# Reshaping a minibinder against a Nocardia kinase

The target is a serine/threonine protein kinase from Nocardia stercoris, possibly just one domain of it.

Target sequence: MAAAGPAEASTAWGAASVCGSGYWPLDQHSLGISTVYLAYNGSTDCVVNWLDTAHEGQRTFLGADVETAALRQDDYDFYYHYAGPVRLNAPGQCIYWGGMVGTDANHLSGNWQSGASHCN

Starting binder: YNLELTDEDAEMIIEQLREIRKKLNSITDPEKKKEFKEKLKQGIKLSESQGEEATPEQMKRINELIDEILQ

In silico complex, binder last:
Amino acid sequence: MAAAGPAEASTAWGAASVCGSGYWPLDQHSLGISTVYLAYNGSTDCVVNWLDTAHEGQRTFLGADVETAALRQDDYDFYYHYAGPVRLNAPGQCIYWGGMVGTDANHLSGNWQSGASHCN
Amino acid sequence: YNLELTDEDAEMIIEQLREIRKKLNSITDPEKKKEFKEKLKQGIKLSESQGEEATPEQMKRINELIDEILQ
């Protein structure tokens, strides 16, 4: 049996499934035409920035990022569905997580990163 | 028309919850186990606020597993 693919639409649990086995949704932030999802599996934080239903399948500039004081993972490119997953293992550290969306890197309709969060 | 949770989505949630249970059961440190449960509870509360609608049968399956995990 083929492995199950990611969820078809932007949902919190769909993003957790994209992040991997045993992830659950932890937080999210809307960018208007996409949603940045934060998921967690008990050790690792993961970010996915997923186009809303109206824009799913349209080639769009999307970015996802997760960062600590010392490390950053990001994924910025043109995608049809979502950017990420990007992951960091940051025990006991605050993370900063976010994303961007637009027609290209210089014409963003959404761009956001959290303040320090999820510090345990 | 399209806000109802599909059976495929419900099965995906169940599969994820089963893997979460497996990981929780592997944690031996009571403090880390408690922290794991608290973070999971936060995520479950978030997903309830997303407005997704599950059938009574889907909710029963999902809630039974969540209750087992968080007990």

Every structure and every verdict on binding here is computed, not measured.

## Trial 1: Glu35

Is serine in place of the binder's Glu35 a predicted improvement or a regression? Neither; it performs on par. Both side chains lack a steady hold on the target, and the starting design remains the incumbent.

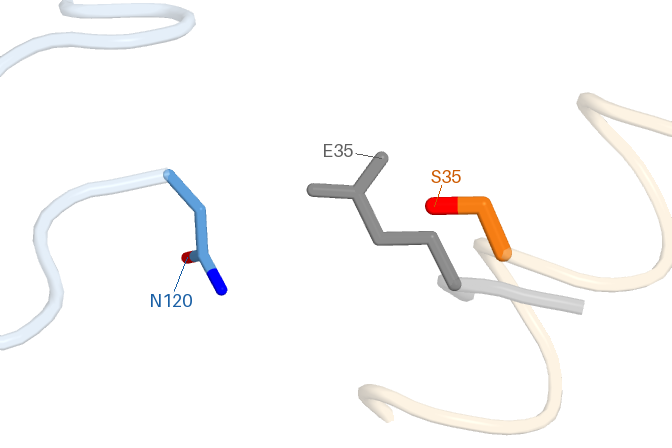
Serine in place of Glu35 near target Asn120, with the old side chain gray, the new orange and the target blue. These views use one predicted model apiece and draw its polar contacts as dashes; only those that persist from model to model count as bonds in the text.

## Trial 2: Glu19 and Gly51

Do aspartate in place of Glu19 and leucine in place of Gly51 weaken or strengthen the modelled association? They strengthen it, and both carry forward. Asp19 keeps the hydrogen bond to target Ser21, Leu51 grazes target Trp13, and binder Gln50 gains hydrogen bonds to the target's Thr11 and Ala12 backbone. Neither replacement can claim the credit alone.

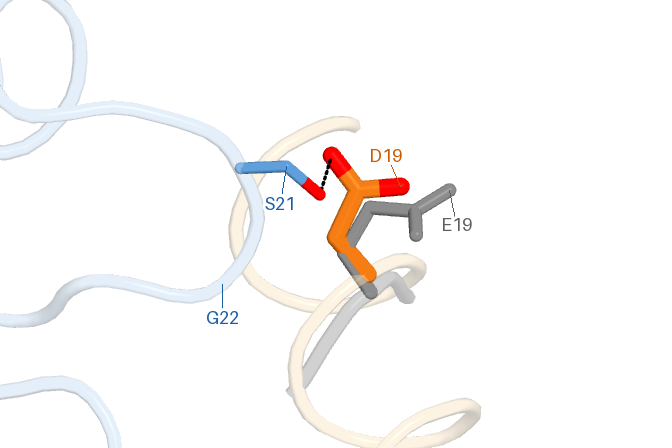
Aspartate in place of Glu19, with target Ser21 and Gly22.

## Trial 3: Ile13 and Ile44

With lysine in place of Ile13 and phenylalanine in place of Ile44, is this predicted to be the better binder? No, far worse, with no reliable placement on the target. Both isoleucines rest against target Trp13, whose ring may tolerate neither a buried charge nor extra bulk beside it.

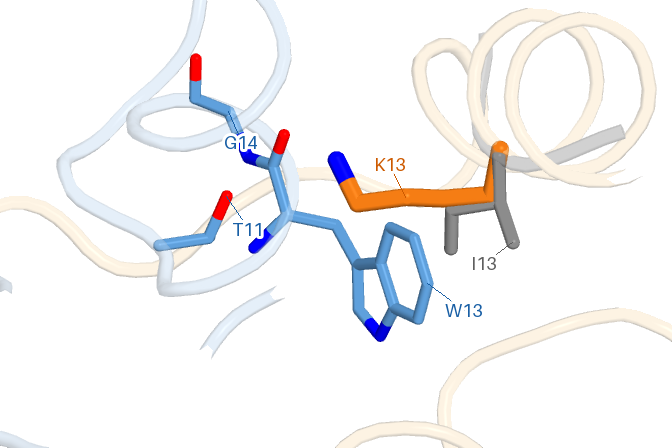
Lysine in place of Ile13, overlaid on the incumbent's pose, with target Thr11, Trp13 and Gly14.

## Trial 4: Phe36

Does histidine in place of Phe36 strengthen, weaken or preserve binding? It strengthens it, by this estimate, and joins the incumbent. Histidine keeps the packing against target Trp24 and Gly42, and its polar ring adds a hydrogen bond to that glycine's backbone, a plausible source of the gain.

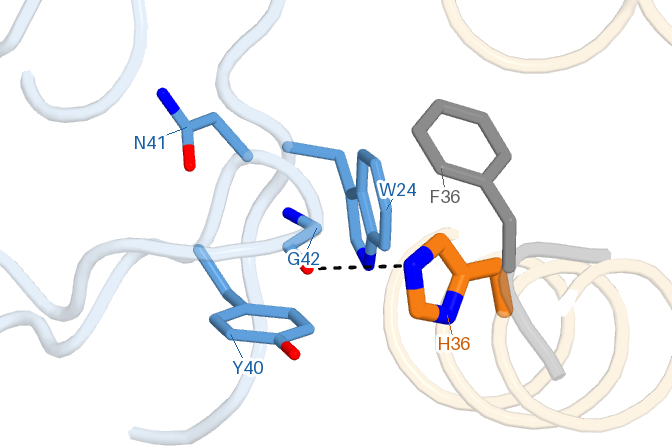
Histidine in place of Phe36, with target Trp24, Tyr40, Asn41 and Gly42.

## Trial 5: Glu35, Ile44 and Gln50

With aspartate in place of Glu35, glycine in place of Ile44 and glutamate in place of Gln50, is the predicted complex more or less stable? Much less stable, and its arrangement is uncertain. Gln50 hydrogen-bonds to the target's Thr11 and Trp13 backbone, and glutamate lacks its donor group. Glycine may also loosen the binder's second helix.

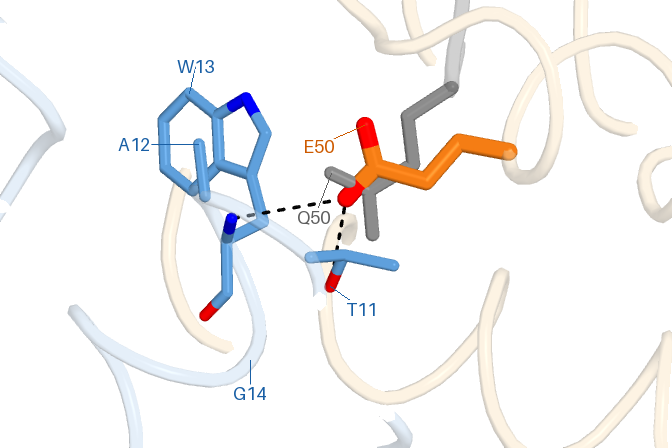
Glutamate in place of Gln50, with target Thr11, Ala12, Trp13 and Gly14.

## Trial 6: Gln16 and Glu35

Is the binder improved by tyrosine in place of both Gln16 and Glu35? It appears not; predicted binding worsens sharply and no convincing complex forms. Glu35 only brushes target Asn120, so suspicion falls on losing Gln16, which hydrogen-bonds to the target backbone at Ala16, Gly20 and Tyr23.

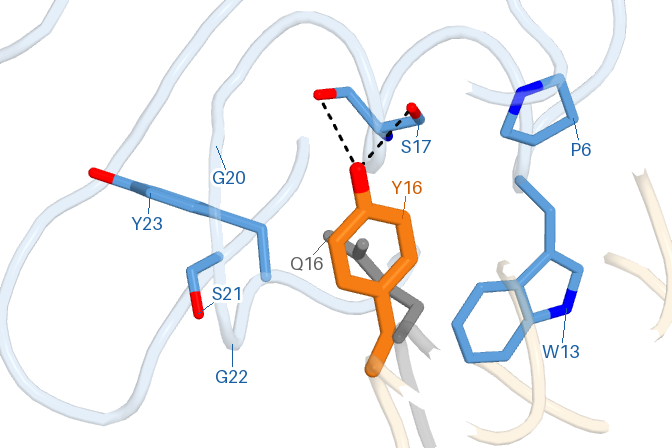
Tyrosine in place of Gln16, with target Trp13, Ser17 and Gly20 through Tyr23.

## Trial 7: Ile44

Is alanine in place of Ile44 an improvement or a regression? A large predicted regression. Neither residue touches the target steadily here, so direct contacts do not explain it. Binder His36 loses its hydrogen bond, hinting that isoleucine's bulk supports the binding face.

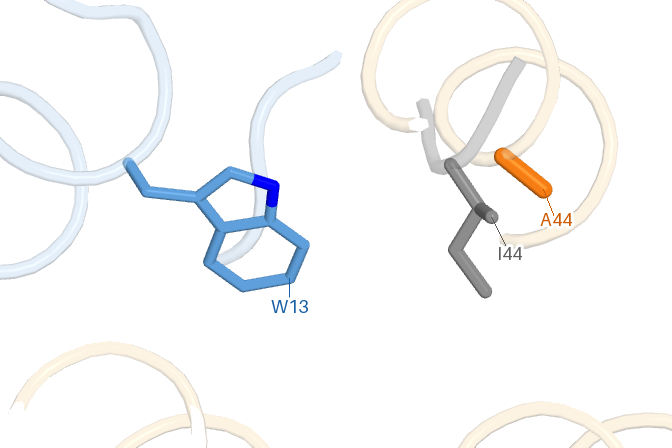
Alanine in place of Ile44, with target Trp13.

## Trial 8: Leu51

Does tyrosine in place of Leu51 weaken or strengthen the association? It weakens it greatly, in the model. Leucine now lies against target Trp13, whereas tyrosine only skims it and target Ala9. Binder His36 also leaves target Gly42, suggesting that the larger ring fits poorly.

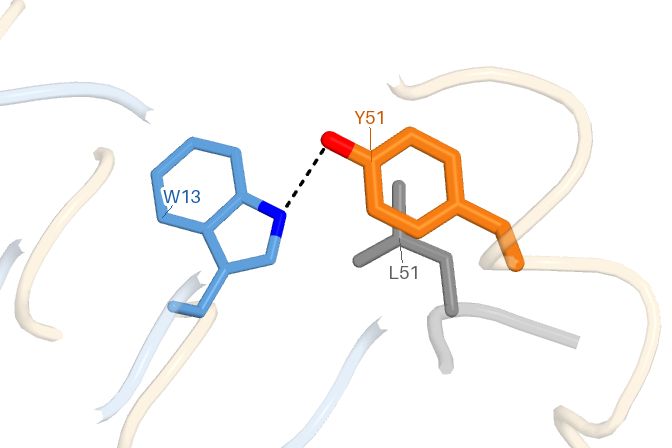
Tyrosine in place of Leu51, with target Trp13.

## Trial 9: Glu35 and Leu40

Do arginine in place of Glu35 and arginine in place of Leu40 make a better binder? No, it is predicted far worse and finds no dependable pose. Leu40 covers target Trp24, so burying a charge there is the likelier problem.

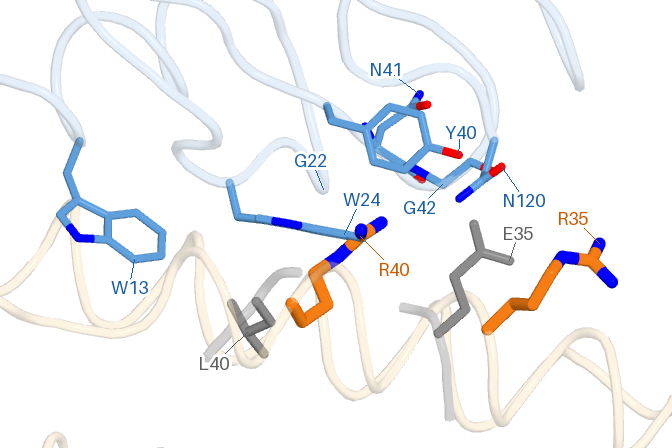
Arginines in place of Glu35 and Leu40, overlaid on the incumbent's pose, with target Trp24, Tyr40 and Asn120.

## Trial 10: Leu40, Leu46 and Glu53

What happens to binding with phenylalanine in place of both Leu40 and Leu46, and lysine in place of Glu53? It strengthens, by this estimate, and all three carry forward.

Phe40 stays on target Trp24. Phe46 spans the target strand from Pro25 to Gln28, where leucine reaches only Asp27 and Gln28, and Lys53 makes no lasting contact. Broader packing may explain the gain, which comes even though binder His36 loses its hydrogen bond and packing with target Gly42.

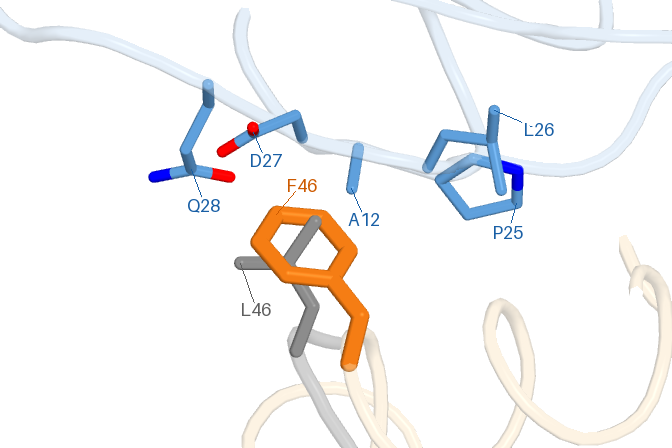
Phenylalanine in place of Leu46, with target Ala12 and Pro25 through Gln28.

## Trial 11: Gln16 and Asp19

With histidine in place of Gln16 and asparagine in place of Asp19, is the complex more or less stable? Far less stable, as modelled. His16 keeps the hydrogen bond to the target backbone at Tyr23 but loses those at Ala16 and Gly20. Asn19 gives up target Ser21 and merely brushes target Gly22.

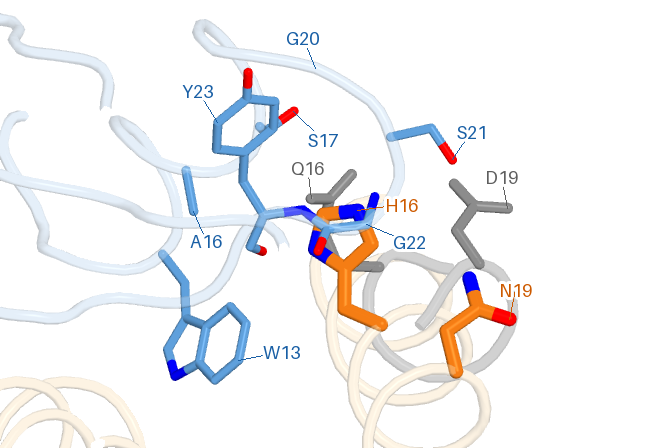
Histidine in place of Gln16 and asparagine in place of Asp19, with target Ala16, Gly20, Ser21 and Tyr23.

## Trial 12: Phe40

Is the binder improved by proline in place of Phe40? It appears not; predicted binding falls steeply, with no trustworthy pose. Proline removes the ring lying on target Trp24 and probably kinks the second helix.

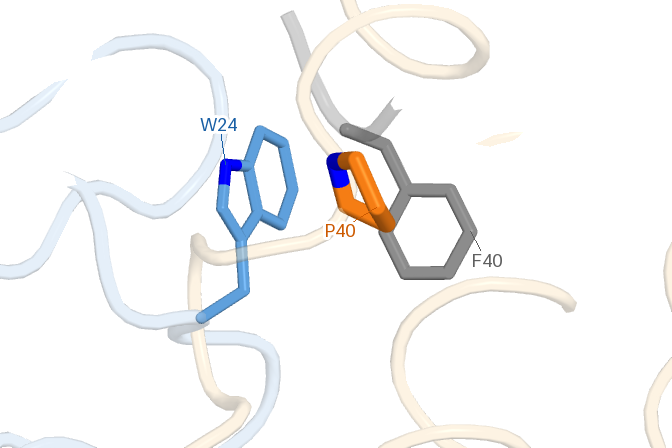
Proline in place of Phe40, overlaid on the incumbent's pose, with target Trp24.

## Trial 13: Ile20 and Lys23

Are leucine in place of Ile20 and tyrosine in place of Lys23 an improvement or a regression? A large predicted regression. Ile20 bridges the target's Trp13, Gly22 and Trp24, but leucine reaches only Trp24. Tyr23 gains a hydrogen bond to the target's Gly42 backbone, yet the binder shifts, and the new bond apparently cannot make up for the lost fit.

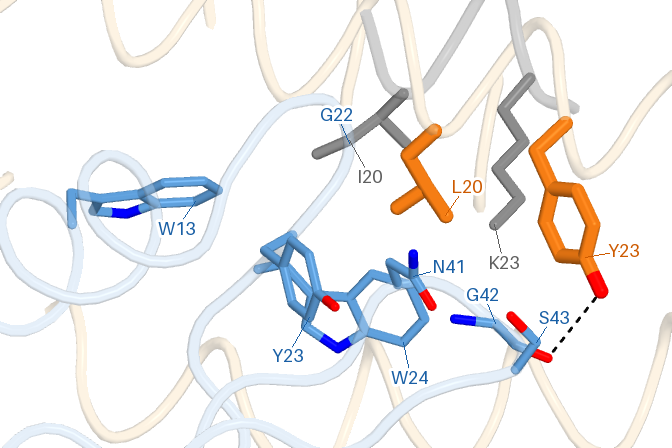
Leucine in place of Ile20 and tyrosine in place of Lys23, with target Trp13, Gly22, Trp24 and Gly42.

## Trial 14: Leu17 and Asp19

Do glutamine in place of Leu17 and leucine in place of Asp19 weaken or strengthen the association? They weaken it severely in the prediction, leaving the pose unresolved. Leucine cannot supply Asp19's hydrogen bond to target Ser21. Leu17 hardly reaches target Trp13, but making it polar may unsettle the binder's core.

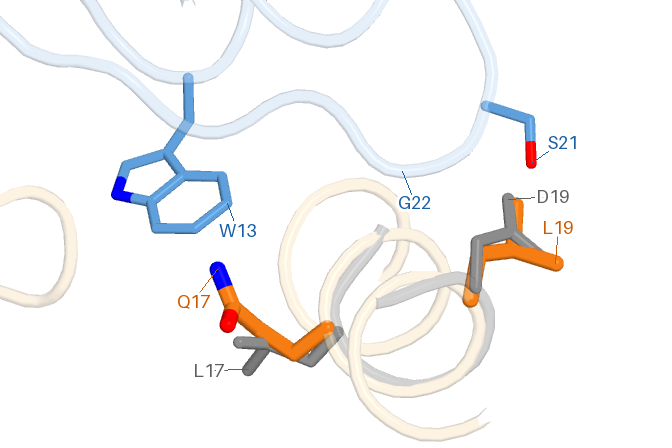
Glutamine in place of Leu17 and leucine in place of Asp19, overlaid on the incumbent's pose, with target Trp13, Ser21 and Gly22.

## Trial 15: Phe40

Does histidine in place of Phe40 give the better binder? No, it is predicted far worse, with no credible docking. Since leucine serves here and this polar ring does not, the spot against target Trp24 seems to need hydrophobicity more than a ring.

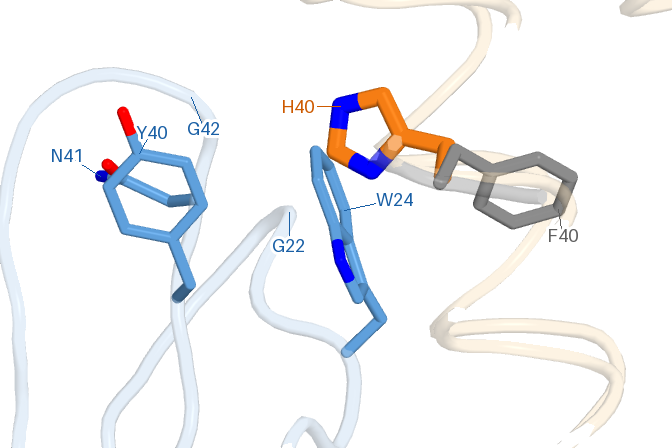
Histidine in place of Phe40, overlaid on the incumbent's pose, with target Gly22, Trp24 and Tyr40 through Gly42.

## Trial 16: Asp19, Phe40 and Ser47

Do phenylalanine in place of Asp19, glutamate in place of Phe40 and tryptophan in place of Ser47 strengthen, weaken or preserve binding? They weaken it greatly, by this estimate, and no clear pose emerges. Any could be responsible: Phe19 cannot hydrogen-bond to target Ser21, Glu40 brings charge to target Trp24, and Trp47 replaces a small hydrogen-bonding partner of target Trp13.

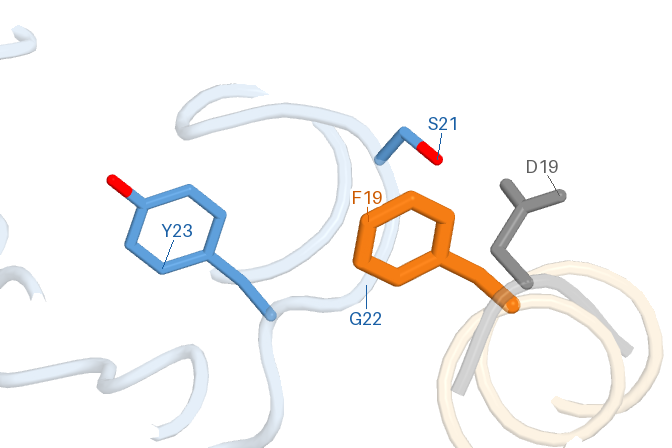
Phenylalanine in place of Asp19, overlaid on the incumbent's pose, with target Ser21, Gly22 and Tyr23.

## Trial 17: Asp19

With only asparagine in place of Asp19, is the predicted complex more or less stable? About equally stable, so the incumbent keeps Asp19. Asparagine preserves the hydrogen bond and packing with target Ser21, so the charge seems dispensable. This points to His16 as the main liability in trial 11.

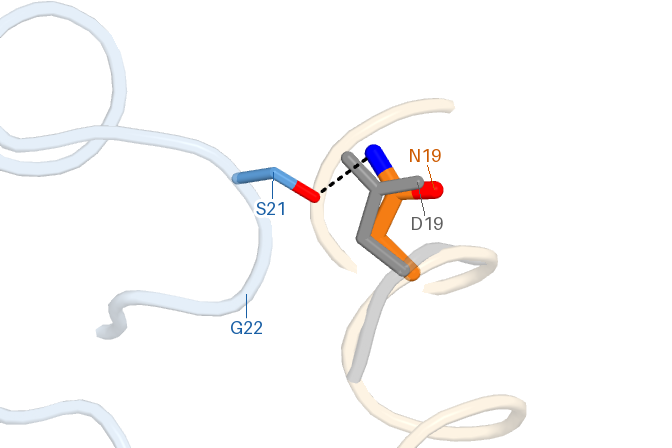
Asparagine in place of Asp19, with target Ser21 and Gly22.

## Trial 18: His36

Is the binder improved by phenylalanine in place of His36? It appears so, in the model, and the replacement is kept. Phenylalanine holds target Trp24 and regains target Gly42, while binder Lys23 settles against target Asn41. This reverses trial 4, perhaps because histidine's advantage vanished with its hydrogen bond in trial 10.

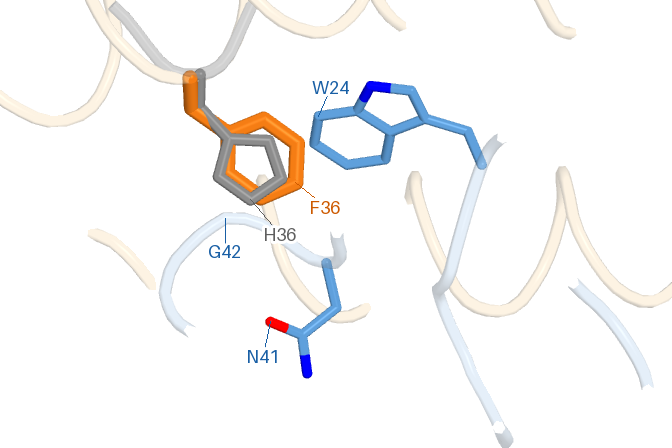
Phenylalanine in place of His36, with target Trp24, Asn41 and Gly42.

## What this target wants

The best design overall is trial 18's, which differs from the start by Asp19, Phe40, Phe46, Leu51 and Lys53. It is predicted to bind far better, with a confidently modelled interface.

Final binder: YNLELTDEDAEMIIEQLRDIRKKLNSITDPEKKKEFKEKFKQGIKFSESQLEKATPEQMKRINELIDEILQ

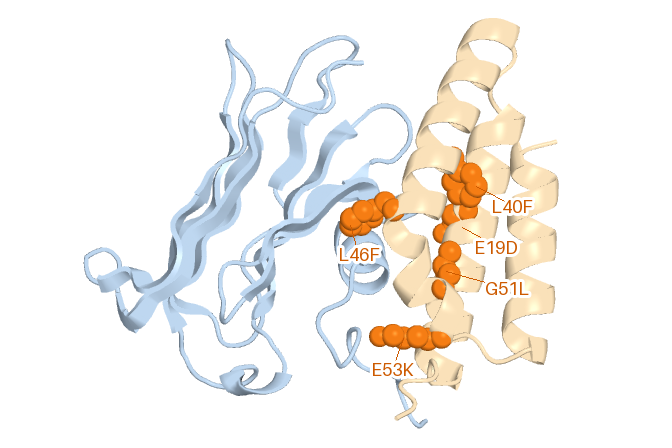
The final complex, with the target pale blue, the binder pale orange and side chains that differ from the start as orange spheres.

The predictions favor hydrophobic cover for two target tryptophans. The binder's Met12, Ile13, Ile44 and Leu51 surround Trp13, its Phe36 and Phe40 meet Trp24, and its Ile20 bridges both. Binder Phe46 extends this cover along the target's Pro25 to Gln28. Histidine suits position 36 apparently only while it can hydrogen-bond.

Among polar contacts, they favor keeping binder Gln16 for the target backbone at Gly20 and Tyr23, aspartate or asparagine at position 19 for target Ser21, and binder Ser47 and Gln50 beside target Trp13.

They argue against proline or polar side chains at binder position 40, alanine at 44, tyrosine at 51 and, less directly, rings at 16. Even a residue with little target contact may be risky to shrink.